# Side-chain replacements in a nanobody designed against an SMP domain-containing protein

## The starting design

The starting design was a nanobody (VHH) modelled against an SMP domain-containing protein from Hypocreomycetidae, possibly a single domain of it. All structures and changes in binding described here came from computation, not from experiment.

Target sequence: MERDIPQKDELQARAMEGRPITQSEASTIAANESDMTGRGPIKGGTAATAQSIHDRQQHFLEKAGDIARKPIDEITKKDAAEVQSAEEHL

Starting nanobody: QVQLQESGGGLVQAGGSLRLSCTASGRTDSIYTMGWFRQAPGKDREFVAAIIWSVGYTDNAGSVKGRFTISRDNAKNTVYLQMNSLKPEDTAVYYCAASEGYRLREESLYSYWGQGTQVTVSS

Predicted complex (target, then binder):
Amino acid sequence: MERDIPQKDELQARAMEGRPITQSEASTIAANESDMTGRGPIKGGTAATAQSIHDRQQHFLEKAGDIARKPIDEITKKDAAEVQSAEEHL
Amino acid sequence: QVQLQESGGGLVQAGGSLRLSCTASGRTDSIYTMGWFRQAPGKDREFVAAIIWSVGYTDNAGSVKGRFTISRDNAKNTVYLQMNSLKPEDTAVYYCAASEGYRLREESLYSYWGQGTQVTVSS
């Protein structure tokens, strides 16, 4: 089985659809990129893109989870705005 | 693949309540969001409510906020839509849907759909 490492365009399409990119996937892409360069990952490359998408998805889930654990009468307009902003940045 | 089975639809008088259920089966580990959409005769299908499976965050359409509540039972792979204070305008076929992503309102991003269940609210 050849490694089917996603391209930058594929990662960005997945991000637009809100589909997950896991930390394991991002780390694998970074490792493969480092192997190919013989150095660290490429600045602004596929590994950096994957890590950025994963981090934004985790930020959204953290904000969504924070609100989901609140009683409904404790949810503020600020809370709602923060989750909406995080969702829009996916 | 994922299969979705709705139940709980029926005829109810205005002001009444119904609870819809939707059970997911198959490869459910790929599902991150489950939701409900509805389609009245002659109208486009519209978003009703959705829940993010892992964290329990919910979002409701404005027209049903305060009246409908989406919830989940992770042990049964089931989501519920509790529909209170029903109005004739709520008459529609209600569809359960599931998505492999975190977008809650975007119908086109839901990959799996149930067959639909009819809800009829009489005056």

Residues are numbered sequentially along each chain, without an antibody numbering scheme.

The nanobody sat across helical surfaces of the target and an adjoining loop. In CDR1, Y32 rested against target P20. CDR2 covered a largely nonpolar helical face, with I52 against target F60, V55 against A64 and G65, and Y57 against A64, I67 and V83. In CDR3, Y102 formed a backbone-to-backbone hydrogen bond with target G18 and laid its ring against P20, F60 and L61. Binder R103 hydrogen-bonded to the backbone of target M16, E87 and L90, also leaning on L90, while binder L109 met target E17.

Each round tested a replacement in the parent sequence, meaning the best design up to that point.

## Round 1: G56F

G56F, in CDR2, was inferior to the parent sequence by the score. The glycine had only grazed target A68, and the phenylalanine did no more. The contacts did not explain the decline, although a large nonpolar ring that finds no partner, or the loss of glycine's backbone freedom, could carry a cost.

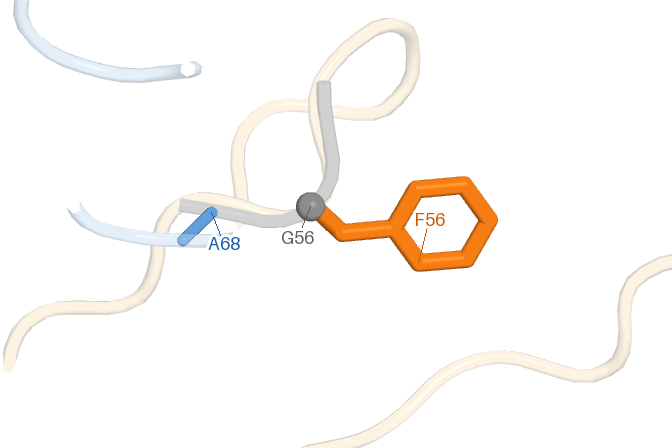
G56F beside target A68, with the old side chain in gray, the new one in orange and target residues in blue. Each close-up shows one of several predicted models, with close polar atoms joined by dashes; the text goes by what most predictions agree on, which may be fewer bonds.

## Round 2: R103F

The CDR3 replacement R103F proved superior by the score and was carried forward. Arginine's hydrogen bonds to the backbone of target M16, E87 and L90 disappeared, and the phenyl ring instead lay against M16, E17, G18, E87 and L90. Even glutamates offer nonpolar carbon along their side chains, and covering this patch was apparently worth more than hydrogen bonds for which water competes.

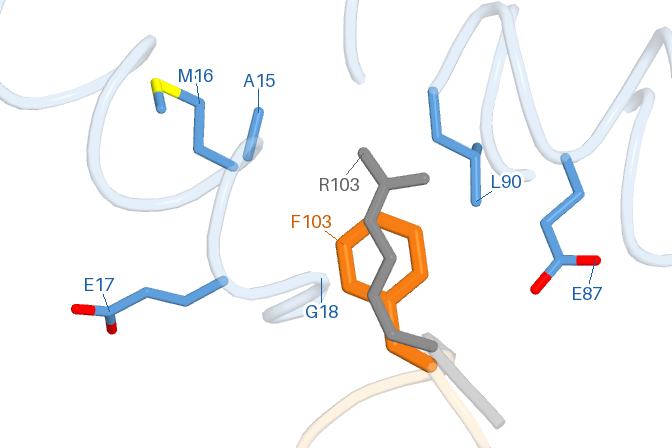
R103F with target A15, M16, E17, G18, E87 and L90.

## Round 3: F103L

By the score, F103L was inferior to the new parent sequence. Leucine kept contact with target E17 and G18 but no longer reached M16, E87 or L90. Nonpolar character alone thus seemed insufficient, since the smaller, branched side chain could not span the patch as the flat ring had.

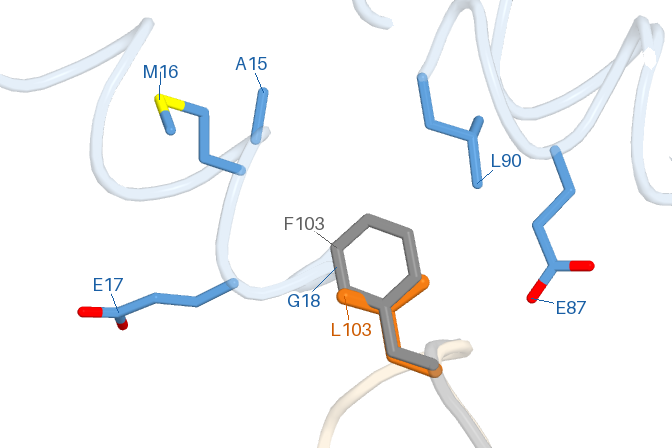
F103L with target A15 to G18, E87 and L90.

## Round 4: F103N

Asparagine at the same position, F103N, also gave an inferior score. Of the broad contact made by phenylalanine, only a faint touch on target E17 remained. The short polar amide probably lacked both the reach and the nonpolar area that this site rewarded, and phenylalanine was retained.

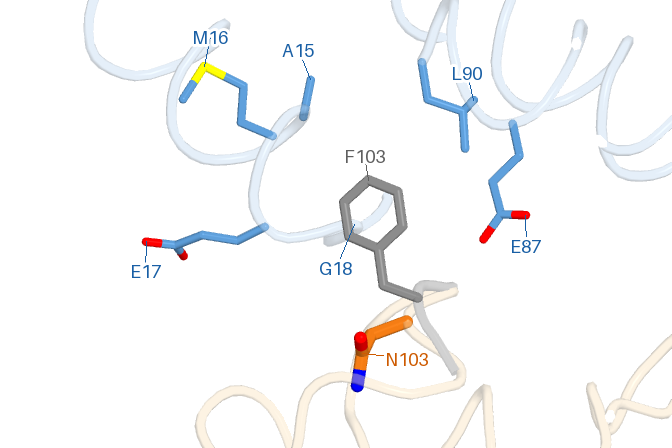
F103N and the target patch formed by A15 to G18, E87 and L90.

## Round 5: L104Y

L104Y, at the next CDR3 position, scored as inferior and was discarded. Leucine had been in marginal contact with target E87, whereas tyrosine made no consistent contact with the target. So small a difference left the outcome largely unexplained, but the larger side chain added nothing to the interface.

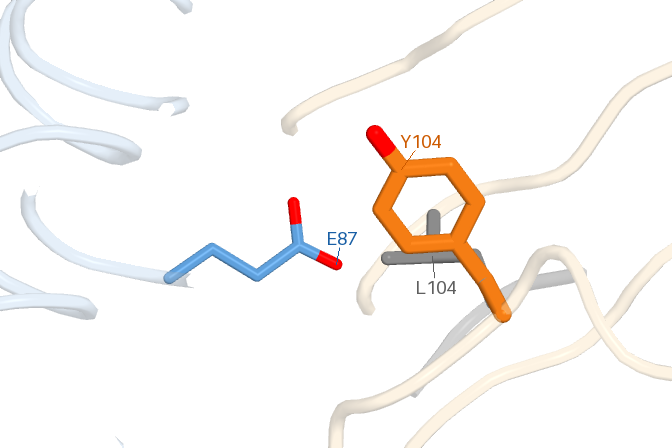
L104Y near target E87.

## Round 6: Y57L

The score judged Y57L, in CDR2, far inferior to the parent sequence. Tyrosine had covered target A64, I67 and V83, and with leucine the nanobody could no longer be placed reliably on the target. The aromatic ring was probably an anchor, broad enough to bridge nonpolar residues from separate stretches of the target chain.

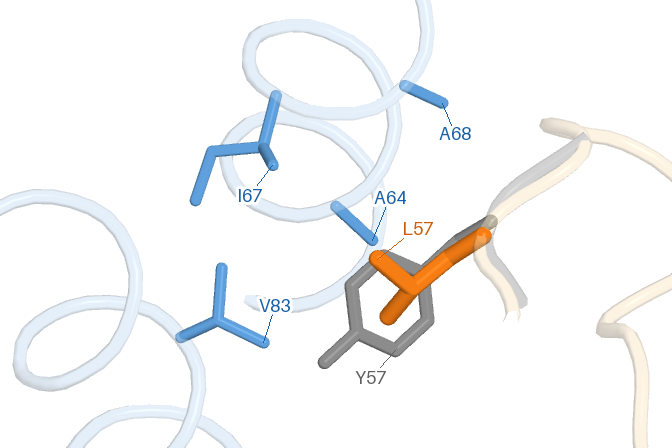
Y57L with target A64, I67, A68 and V83.

## Round 7: V55M

V55M, also in CDR2, was far inferior by the score. Valine had sat against target A64 and G65, where minimal side chains allow a close approach to the helix. The methionine variant yielded no trustworthy binding arrangement, so its contacts could not be assessed. A longer side chain may have been hard to accommodate at such close range.

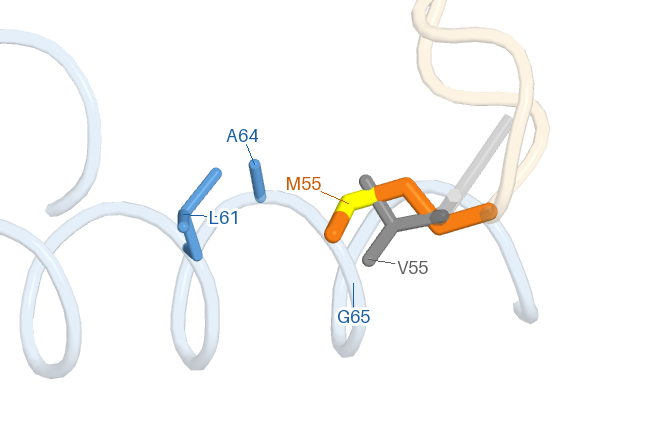
V55M beside target L61, A64 and G65.

## Round 8: G101I

Introducing G101I into CDR3 made the design far inferior by the score. Glycine had only skimmed target G18, R19 and P20, yet with isoleucine the position of the nanobody became uncertain. Glycine's value may have lain in taking up little room, or in permitting a particular backbone shape, next to the hydrogen bond between binder Y102 and target G18.

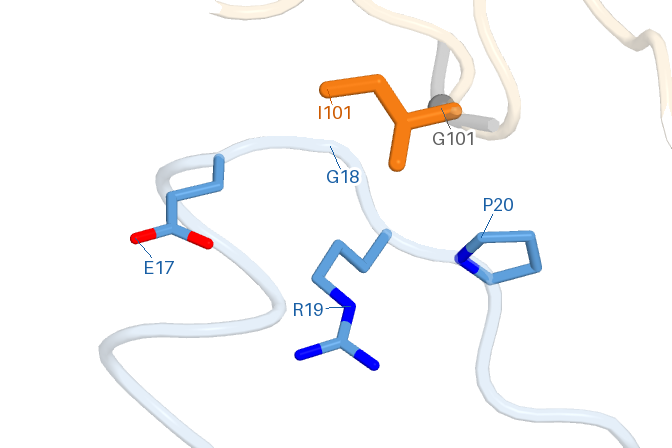
G101I alongside target E17, G18, R19 and P20.

## Round 9: Y102G

Y102G likewise produced a far inferior score. In the parent sequence, tyrosine lay against target P20, Q57, F60 and L61 while its backbone bonded to G18. No dependable complex was predicted once the side chain was removed. Because glycine can in principle form the same backbone hydrogen bond, the result suggested that this site also needed to be filled.

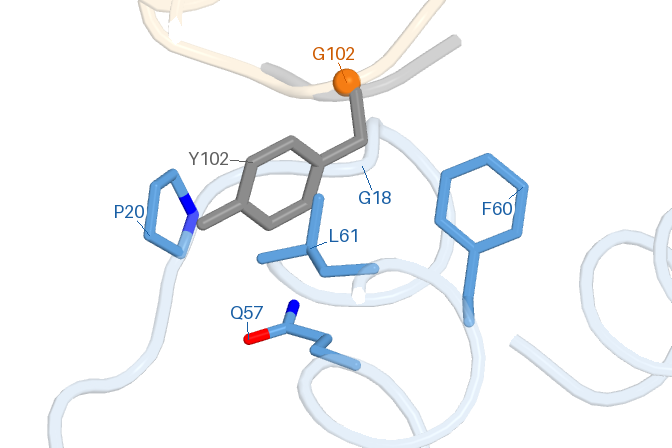
Y102G, laid onto the earlier design's pose, with target G18, P20, Q57, F60 and L61.

## Round 10: F103Y

The conservative replacement F103Y was inferior by the score. Tyrosine preserved the contacts with target E17, G18, E87 and L90 and added a hydrogen bond to the L90 backbone, but it lost M16. As with arginine, hydrogen bonding here did not seem to match the fuller nonpolar coverage provided by phenylalanine, which stayed in place.

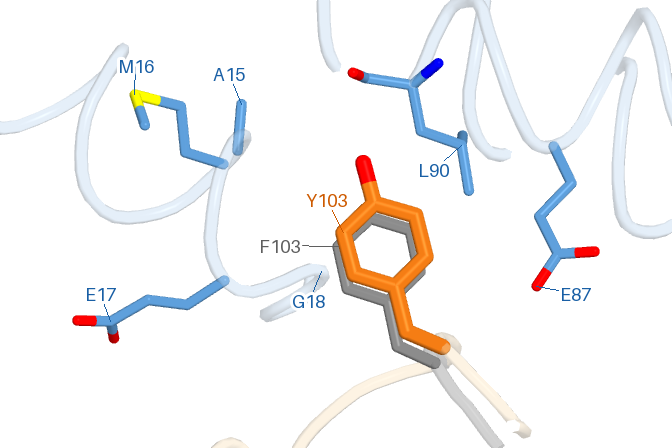
F103Y among target A15 to G18, E87 and L90.

## Round 11: G101N

With G101N, the score was far inferior to that of the parent sequence. The light contact of glycine with target G18, R19 and P20 gave way to a model with no well-defined placement. Asparagine is polar and tolerates some of the backbone conformations typical of glycine, so the earlier difficulty with isoleucine was unlikely to reflect hydrophobicity alone.

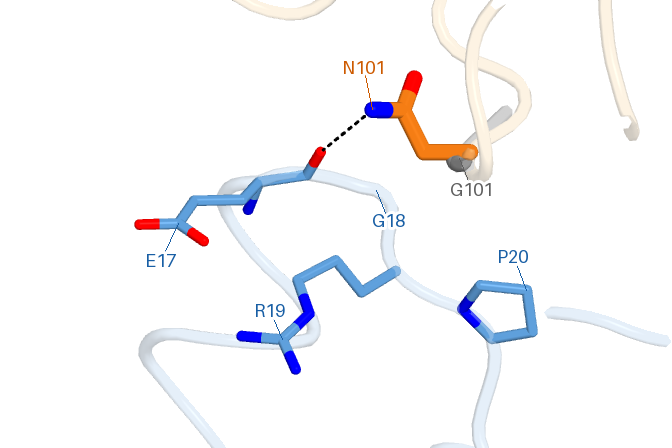
G101N next to target residues E17 to P20.

## Round 12: V55I

V55I came out inferior by the score. Isoleucine retained valine's contacts with target A64 and G65 and extended to L61, so the contacts themselves did not account for the decline. Considered with the methionine variant, the result suggested a tight space in which even one additional carbon was unfavorable.

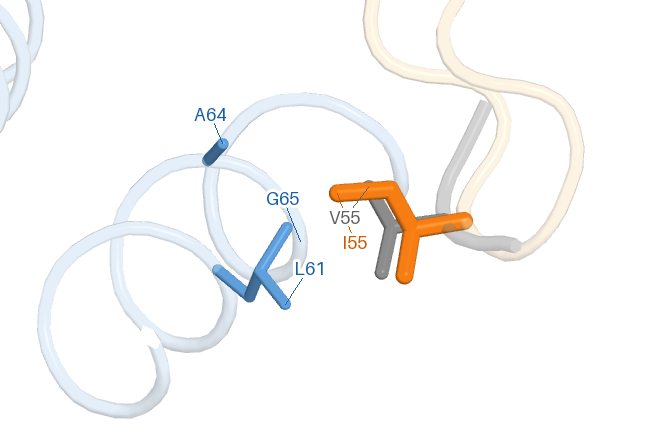
V55I with target L61, A64 and G65.

## Round 13: G101P

Proline, introduced as G101P, was far inferior by the score. Where glycine had passed lightly over target G18, R19 and P20, the variant gave no credible docking to inspect. Proline both adds bulk and restricts the backbone, so either lack of room or a need for glycine's flexibility could have explained the outcome.

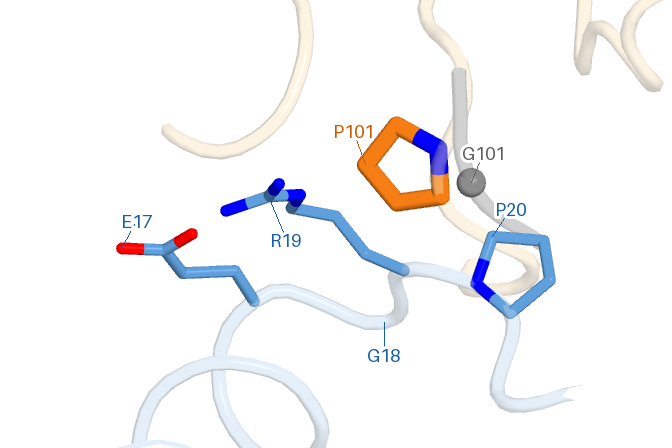
G101P and target residues E17 to P20.

## Round 14: V55F

The score for V55F was far inferior, and valine was kept. Its close fit against target A64 and G65 was exchanged for a complex that could not be modelled with confidence. All the larger residues tested here had fared worse, and the least damaging was isoleucine, the closest to valine in shape. This pattern pointed to a steric limit.

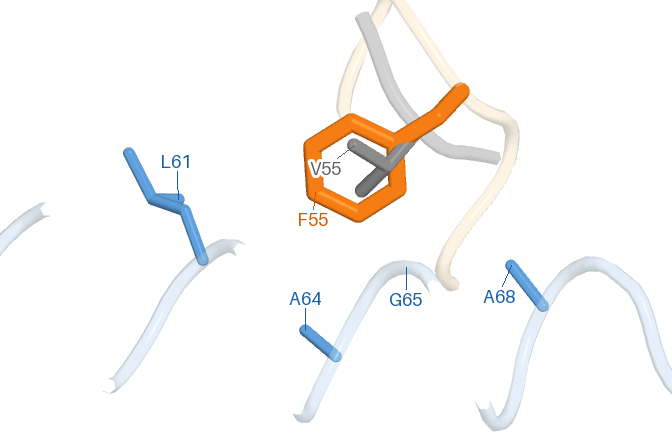
V55F with target L61, A64, G65 and A68.

## Round 15: E100R

E100R, a charge reversal in CDR3, was superior by the score and joined R103F in the parent sequence. Glutamate had made only glancing contact with target R19 and P20. The new arginine lay close to R19, a pairing of like charges that would ordinarily be unfavorable, so the contacts offered no clear explanation. Arginines can stack against one another, and the target carries acidic residues such as E17, but neither possibility was established as the cause.

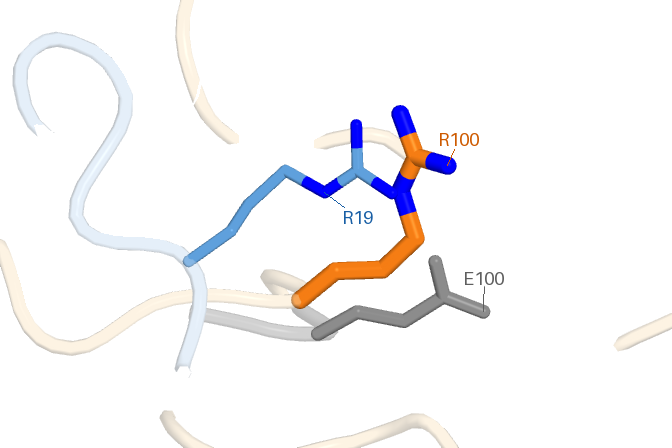
E100R beside target R19.

## Round 16: Y102M

Y102M gave a superior score and was incorporated into the parent sequence. Methionine preserved the backbone hydrogen bond with target G18 and the contacts with P20, Q57, F60 and L61, while also pressing against G18 and L90. Elsewhere, binder Y32 and I52 both gained contact with target L61, and binder V55 lost contact with A64.

The flexible, nonpolar side chain may have conformed to the site better than a rigid ring, letting neighboring residues settle around L61. Together with the glycine variant, this suggested that the position needed nonpolar bulk but not aromaticity.

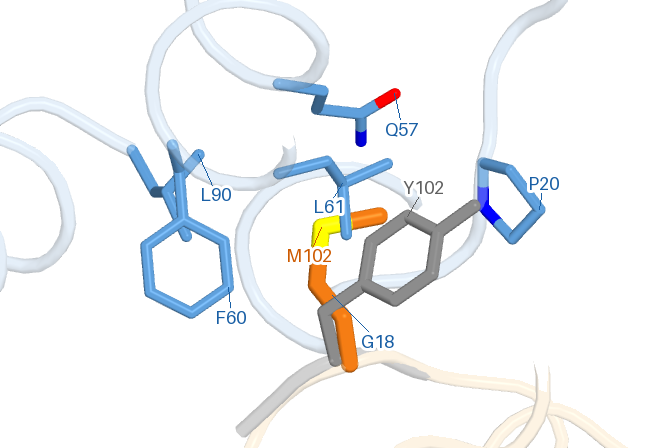
Y102M with target G18, P20, Q57, F60, L61 and L90.

## Round 17: G101H

G101H was far inferior by the score and was not adopted. In this parent sequence, glycine just brushed target E17, G18 and R19. Histidine made firmer contact with each and hydrogen-bonded to the E17 backbone. However, binder R100 lost the packing it now had against target R19, and binder M102 lost target L61. The added side chain appeared to disturb its neighbors, consistent with a CDR3 fit that depended on glycine.

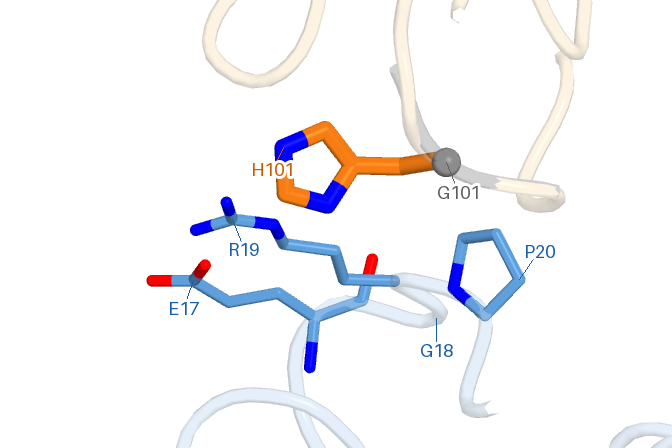
G101H against target E17, G18, R19 and P20.

## The final design

The best design overall carried E100R/Y102M/R103F, all in CDR3. It was far superior to the starting design by the score, and its interface was predicted with confidence.

Final nanobody: QVQLQESGGGLVQAGGSLRLSCTASGRTDSIYTMGWFRQAPGKDREFVAAIIWSVGYTDNAGSVKGRFTISRDNAKNTVYLQMNSLKPEDTAVYYCAASRGMFLREESLYSYWGQGTQVTVSS

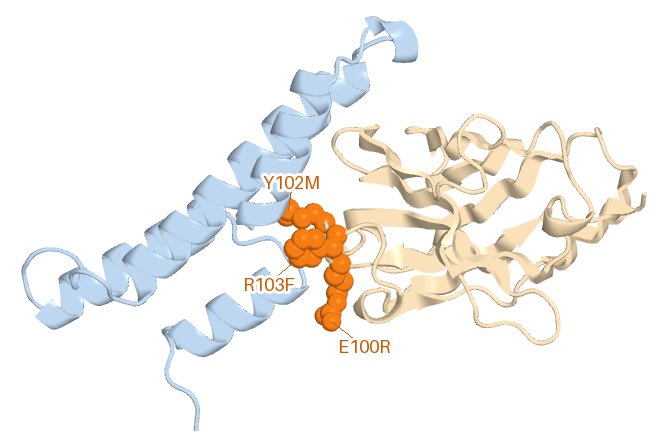
The whole final complex, with the target in pale blue, the binder in pale orange and the side chains that differ from the start as orange spheres.

## What the target wants from a binder

The predictions favored a largely nonpolar interface carried by binder positions 57, 102 and 103. Position 57 preferred tyrosine to leucine across target A64, I67 and V83. Position 102 did best with methionine, filling the site around target P20, Q57, F60, L61 and L90 while its backbone bonded to G18. Position 103 favored phenylalanine, spanning target M16 to G18, E87 and L90, over smaller or hydrogen-bonding alternatives. Binder Y32, I52 and L109 supplied supporting contacts but were never varied. Arginine outperformed glutamate at position 100, for reasons that remained unclear.

The predictions also favored restraint, with glycine at binder position 101 beside the target loop and compact valine at 55 against the helix. They argued against enlarging either, against removing the side chain at 102, and against the aromatic residues tested at the peripheral positions 56 and 104. An added contact or hydrogen bond did not by itself improve predicted binding, which appeared to depend more on each side chain fitting its space without displacing its neighbors.